Interviewer: The target is the DNA-binding response regulator MtrA from an Anaerolineae bacterium: MSNLTKVLLVDDDPSTRHLFEAVLEYHNIQLMIAGSESEAVECLKETSPDIIVLDIVLPGKDGYKVLKTLRATPQCQCPVIATTAYYTLDSLPEFVQRGFDGYLLKPIHPENLVQYLEGVVGG

The starting minibinder is: PKRKLHIANWLADDDLMSEEEKYERKKEIAEKIIKIAKENGVDEVTVDFYNDGSIYIYKDENGEFKYKIIR

Structure prediction before any mutation:
Amino acid sequence: MSNLTKVLLVDDDPSTRHLFEAVLEYHNIQLMIAGSESEAVECLKETSPDIIVLDIVLPGKDGYKVLKTLRATPQCQCPVIATTAYYTLDSLPEFVQRGFDGYLLKPIHPENLVQYLEGVVGG
Amino acid sequence: PKRKLHIANWLADDDLMSEEEKYERKKEIAEKIIKIAKENGVDEVTVDFYNDGSIYIYKDENGEFKYKIIR
């Protein structure tokens, strides 16, 4: 079993934050939340999460640029998953080219969240 | 090293699809993702349809893409 113990969520949507808080608490997984690129970078200076979930629709920022910034941070050696309310298969080549390790389409089903994250980390 | 991609997405907007219709849609999605994987250097893809099962896409011993549909 992988040691999924620490997740960084970069998302300013209250519904997504509440979902992650409830599900991860139930599974005894530590959650750090950032509402912006700068908050995420500050979190990464303090610790190295096992996985990052990044909302690609952040106010005032391009989510692909945020990914690039996070990857330049030495503490970000973990998988980074995009989350979004919008997706088509036509978007998949860009996700791959920009370096995402996967994506979670919103609304996220609570029953599947931890299983998905564990699968990404390597189970 | 292998490039892996992990997708979670629902299969349908509602629950009105029959199991036969769901199977055919998964098959269509698998074929489309294989084309994209070939073109973009991805070696393995998992697709989690939440409550509607999953698809596992991989390369066999000969380097050919295959998939399994998991209910």

Designer: Every structure and binding outcome here comes from computation, and none from measurement.

Interviewer: What do the binder substitutions Leu11Pro and Ile36Thr do together?

Designer: Predicted affinity increases, and this mutant becomes the template. Loop residue 11, previously without a steady partner, now meets target Tyr87. On the binder's helix, the smaller Thr36 keeps target Pro93 and trades Leu92 for Val96. The binder also shifts, so neither substitution can take the credit alone.

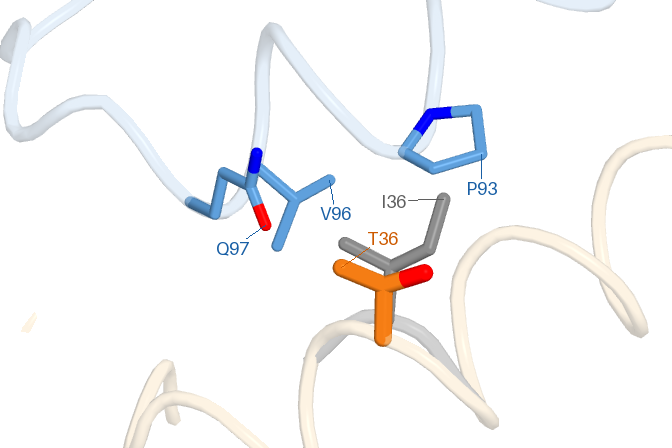
Ile36Thr near target Pro93, Val96 and Gln97, with the old side chain gray, the new orange and target residues blue. Throughout, dashed lines are the polar contacts of just the one model drawn; the text counts only contacts that most of the models share.

Interviewer: And Ile7Leu with Asn40Thr?

Designer: The predicted effect is strongly negative. In the binder's first strand, residue 7 gives up target Phe95 and Leu105 and gains Leu92. Helix residue 40 adds target Pro93 and Val96 to its Gln97 contact. Either change in branching might spoil the fit.

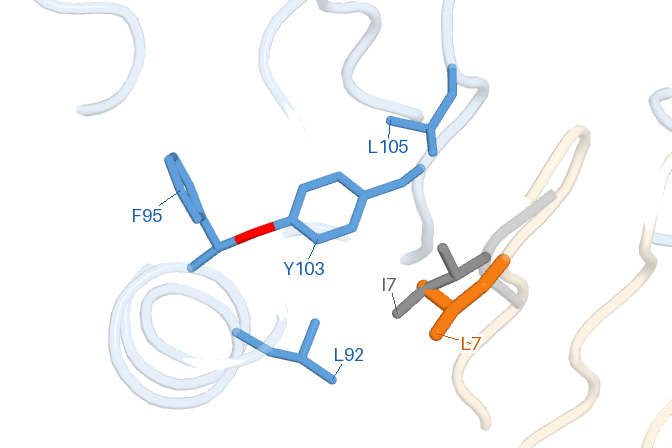
Ile7Leu beside target Leu92, Phe95, Tyr103 and Leu105.

Interviewer: What about Arg3Leu, early in that strand?

Designer: It is expected to reduce affinity. Arginine only grazes the target, while leucine lies against its Val96, Gly102 and Tyr103. However, binder His6 loses its backbone hydrogen bond with target Asp101, so the added nonpolar contact may come at the expense of strand pairing.

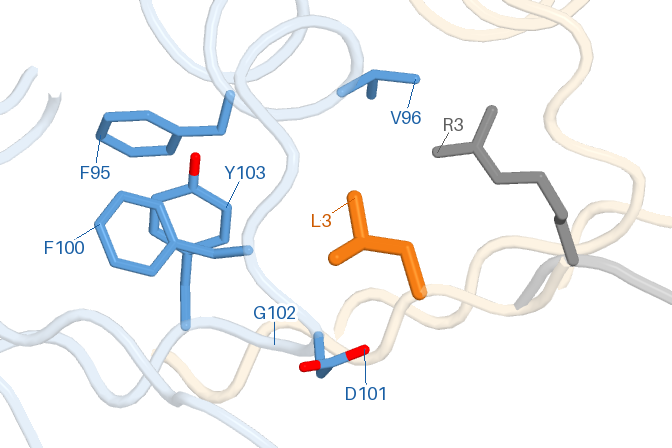
Arg3Leu near target Val96, Gly102 and Tyr103.

Interviewer: How does Ala8Gly fare?

Designer: Predicted affinity is essentially unchanged, and the template keeps alanine. The contact with target Tyr116 goes, but the backbone hydrogen bonds with target Tyr103 and Leu105 survive. The methyl group apparently contributes little.

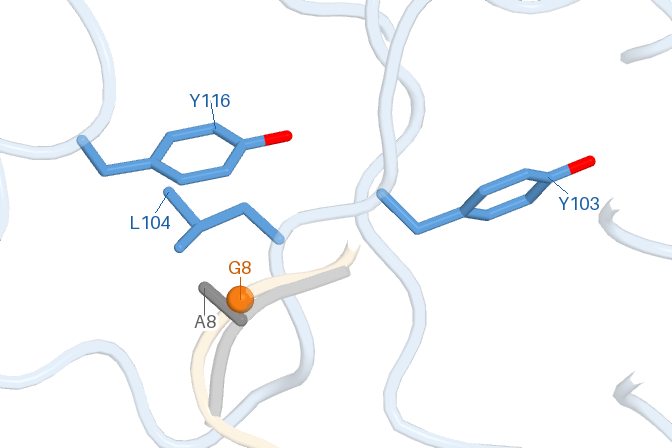
Ala8Gly beside target Tyr103, Leu104 and Tyr116.

Interviewer: And Ala8Met?

Designer: This is expected to enhance affinity, and it joins the template. Methionine keeps the backbone bonds and reaches beyond target Tyr116 to Ile81, Gly102, Tyr103, Leu104 and Val120. Its flexible, nonpolar chain probably fills a hydrophobic hollow that alanine leaves empty.

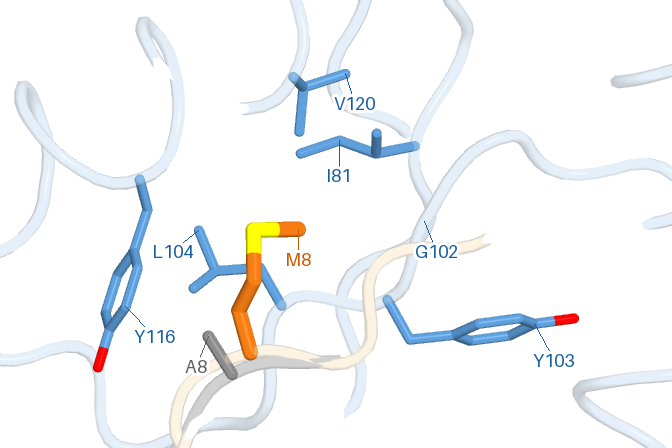
Ala8Met among target Ile81, Leu104, Tyr116 and Val120.

Interviewer: What happens with Leu5Phe plus Glu28Asp?

Designer: The predicted effect is neutral, so neither is kept. The ring at strand position 5 extends leucine's contacts to target Leu92, Phe95, Phe100 and Asp101, while helix residue 28 loses a faint touch on target Leu89. Broader contact brings no net benefit here.

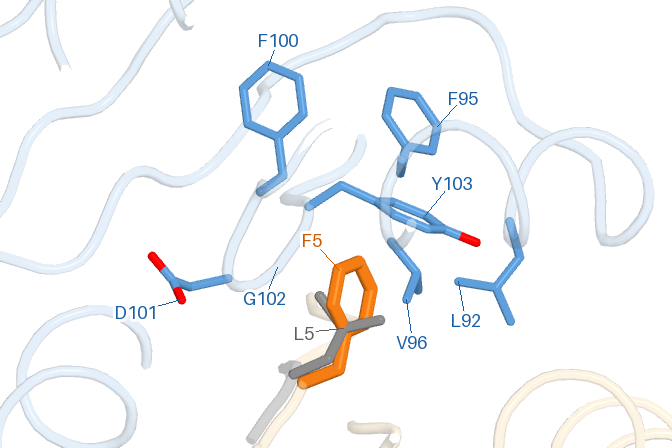
Leu5Phe near target Leu92, Phe95, Val96 and Tyr103.

Interviewer: What does Lys4Arg do?

Designer: Predicted affinity decreases. Both side chains hydrogen-bond to the backbone of the target's terminal Gly123, but arginine no longer rests against it, and binder His6 loses its bond to target Asp101. The bulkier tip may disturb this end of the strand.

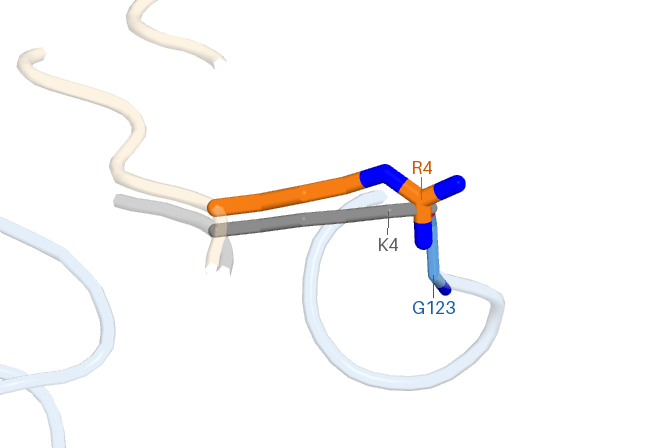
Lys4Arg beside target Gly123.

Interviewer: And Met8Gln?

Designer: The predicted effect is negative. Glutamine retains the backbone bonds and touches target Leu104 and Tyr116, but loses contacts including Ile81 and Val120. It is about as long as methionine, so its polar amide is the likely mismatch.

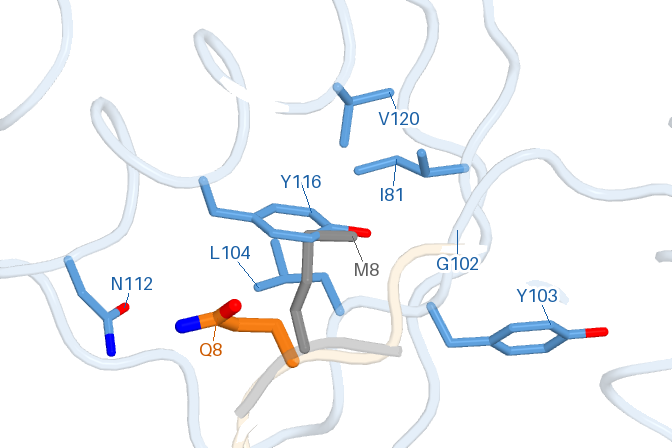
Met8Gln among target Ile81, Leu104, Tyr116 and Val120.

Interviewer: Back on the helix, what about Asn40Leu?

Designer: Affinity is predicted to decrease. Leucine keeps asparagine's contact with target Gln97 and adds Val96. The contacts don't explain the loss.

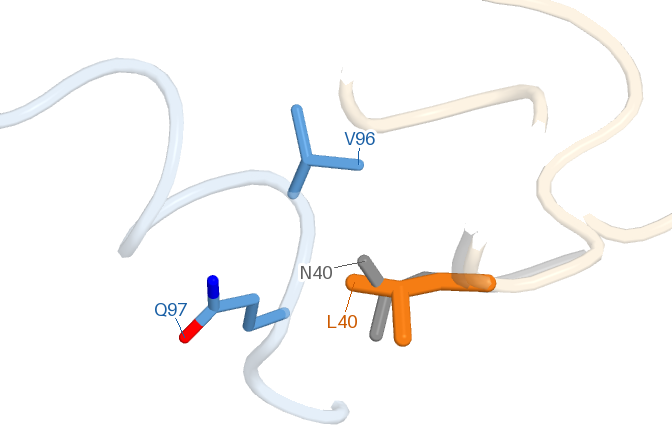
Asn40Leu beside target Val96 and Gln97.

Interviewer: How about Lys4Thr?

Designer: Predicted affinity holds steady, and lysine stays. The shorter threonine loses the hydrogen bond to target Gly123 and merely brushes it and Asp101, suggesting that this bond is dispensable.

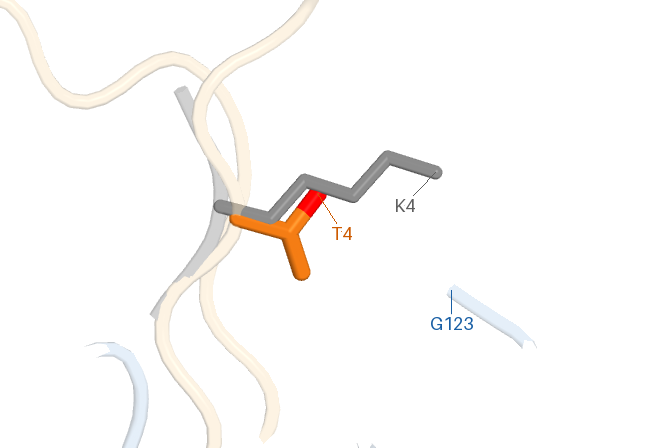
Lys4Thr near target Gly123.

Interviewer: What comes of Trp10Leu, in the loop after the strand?

Designer: The predicted effect is positive, giving a new template. Leucine keeps target Tyr87 and Leu105 while releasing Thr88, Leu89 and Leu92. Meanwhile, binder Asn9 gains a hydrogen bond to target His109, and binder Ile7 meets target Phe95. A smaller hydrophobic group may let its neighbors settle better.

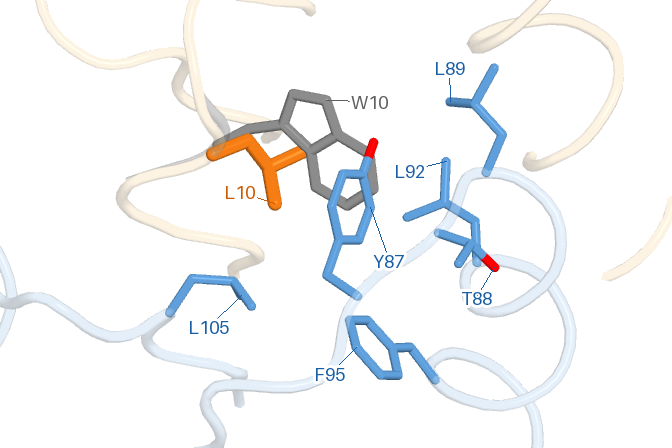
Trp10Leu near target Tyr87, Leu89, Leu92 and Leu105.

Interviewer: And Tyr50Met?

Designer: That mutant is expected to reduce affinity. This loop residue still touches target His109, but without the hydroxyl it loses its hydrogen bond to target Glu111. The bond from binder Asn9 to His109 also disappears. This polar patch seems to suit tyrosine better.

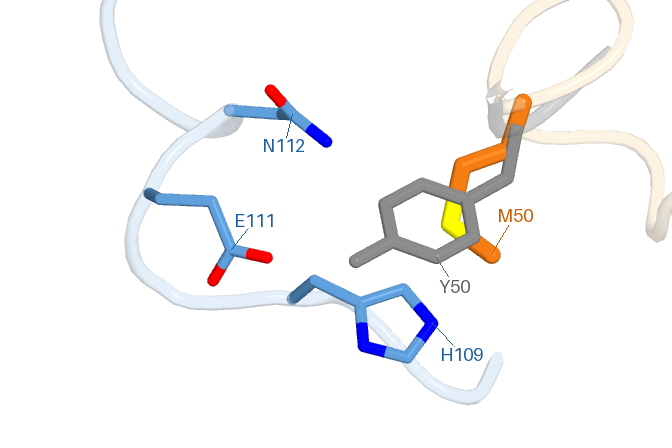
Tyr50Met beside target His109, Glu111 and Asn112.

Interviewer: What about Met8Ala together with Asn9Thr?

Designer: Predicted affinity decreases sharply. Alanine withdraws from the hollow around target Ile81, Leu104 and Val120. Threonine hydrogen-bonds to target Tyr87, but loses asparagine's bonds to target His109 and the backbone of Leu105 and Pro107. Both losses could matter.

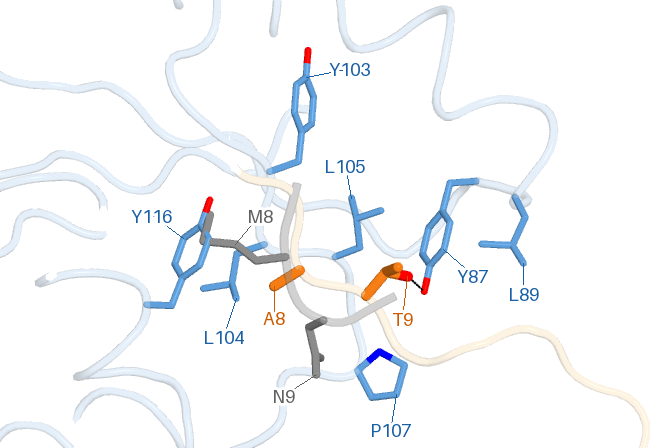
Met8Ala and Asn9Thr near target Tyr87, Leu104, Leu105, Pro107 and Tyr116.

Interviewer: How does Arg3Ala turn out?

Designer: Its predicted effect is negative. Arginine only skims target Gly99 and Phe100, and alanine has no lasting contact. Binder Met8 also loses target Ile81. Since leucine fares poorly too, arginine may help in a way its direct contacts don't reveal.

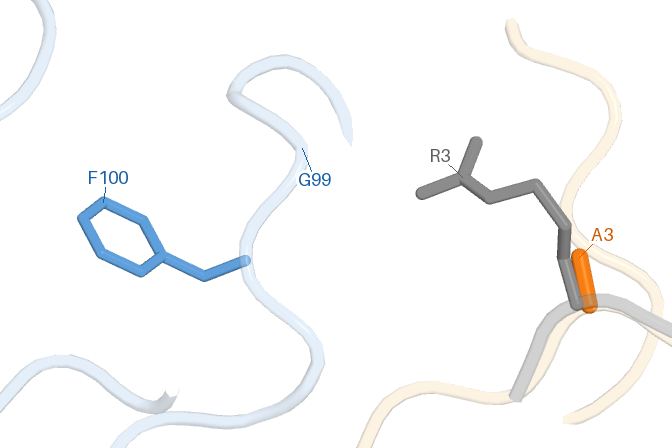
Arg3Ala near target Gly99 and Phe100.

Interviewer: And Ile29Phe with Ala37Gln, both on the helix?

Designer: They are expected to reduce affinity greatly. Residue 29 still meets target Leu89 and Leu92, and residue 37 still hardly reaches Val96. Yet binder His6 loses target Asp101 and Val120, and binder Met8 loses Ile81. Extra bulk at either position may unseat the strand.

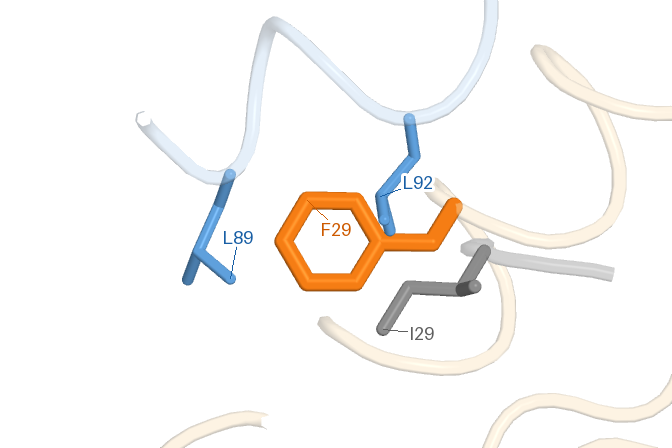
Ile29Phe beside target Leu89 and Leu92.

Interviewer: What about Ile7Leu paired with Arg25Leu?

Designer: Predicted affinity stays about level, and neither is adopted. Leu7 keeps target Phe95 and adds Tyr103, while helix residue 25 remains at the fringe of target Leu89. This casts suspicion on Asn40Thr in the earlier pair, though the template has since changed.

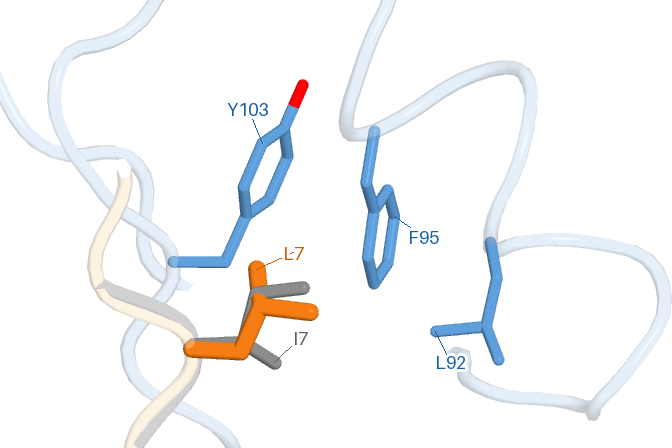
Ile7Leu near target Leu92, Phe95 and Tyr103.

Interviewer: And Leu5Tyr with Leu10Ala?

Designer: The predicted effect is negative and large. Tyrosine spreads across more of the target and hydrogen-bonds to its Phe95 backbone. Alanine loses target Tyr87 and most of its contact with Leu105, and binder Asn9 loses its His109 bond. Residue 10 may now be too small, although a poorly accommodated tyrosine could also be responsible.

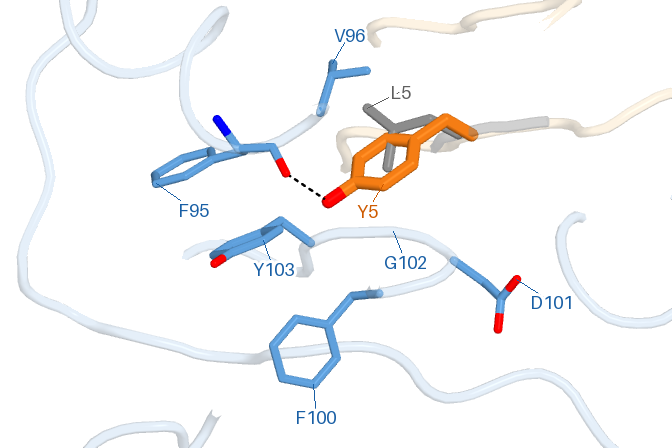
Leu5Tyr near target Phe95, Val96, Phe100 and Tyr103.

Interviewer: What does Met8Ala do alone?

Designer: Predicted affinity decreases. The backbone bonds persist, but the side chain touches only target Tyr116, and binder Asn9 loses its bonds to target Pro107 and His109. Methionine may therefore steady the loop as well as fill the hollow. The drop is smaller than with Asn9Thr included, suggesting that asparagine matters in its own right.

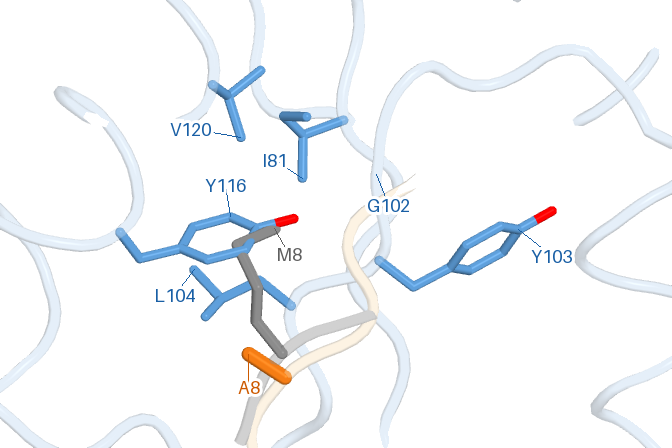
Met8Ala among target Ile81, Leu104, Tyr116 and Val120.

Interviewer: Which design is best overall?

Designer: The template carrying Ala8Met, Trp10Leu, Leu11Pro and Ile36Thr, with a confidently modelled interface and predicted affinity far above the start: PKRKLHIMNLPADDDLMSEEEKYERKKEIAEKIIKTAKENGVDEVTVDFYNDGSIYIYKDENGEFKYKIIR

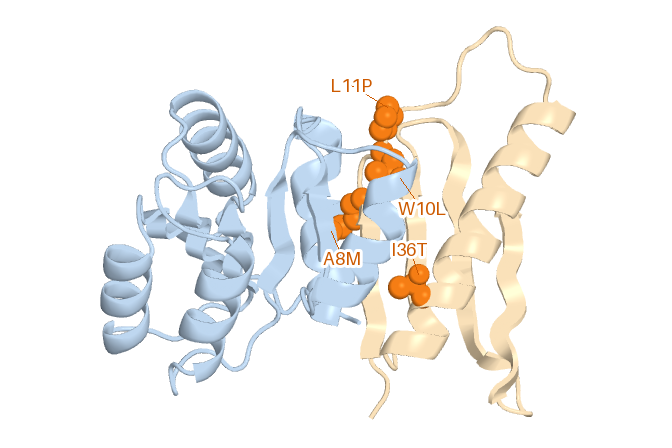
The final complex, with the target pale blue, the binder pale orange and side chains that differ from the start as orange spheres.

Interviewer: What does this target want from a binder?

Designer: The predictions favor a strand whose positions 6 and 8 pair through the backbone with target Asp101, Tyr103 and Leu105. Position 8 does best with a long, nonpolar side chain reaching target Ile81, Leu104 and Val120. In the loop, they favor a hydrogen-bonding asparagine at 9 and a medium-sized hydrophobic residue at 10, with binder Tyr50 bonding to target Glu111 nearby.

Aliphatic residues at binder positions 5, 7, 29 and 33 cover the nonpolar face around target Leu89, Leu92, Phe95 and Val96. Pro11 and Thr36 are supported only as a pair.

The predictions argue against shrinking Met8 or making it polar, replacing binder Arg3 or Asn40, putting arginine at 4, and enlarging helix positions 29 and 37 together. Touching more of the target is not in itself a predicted gain.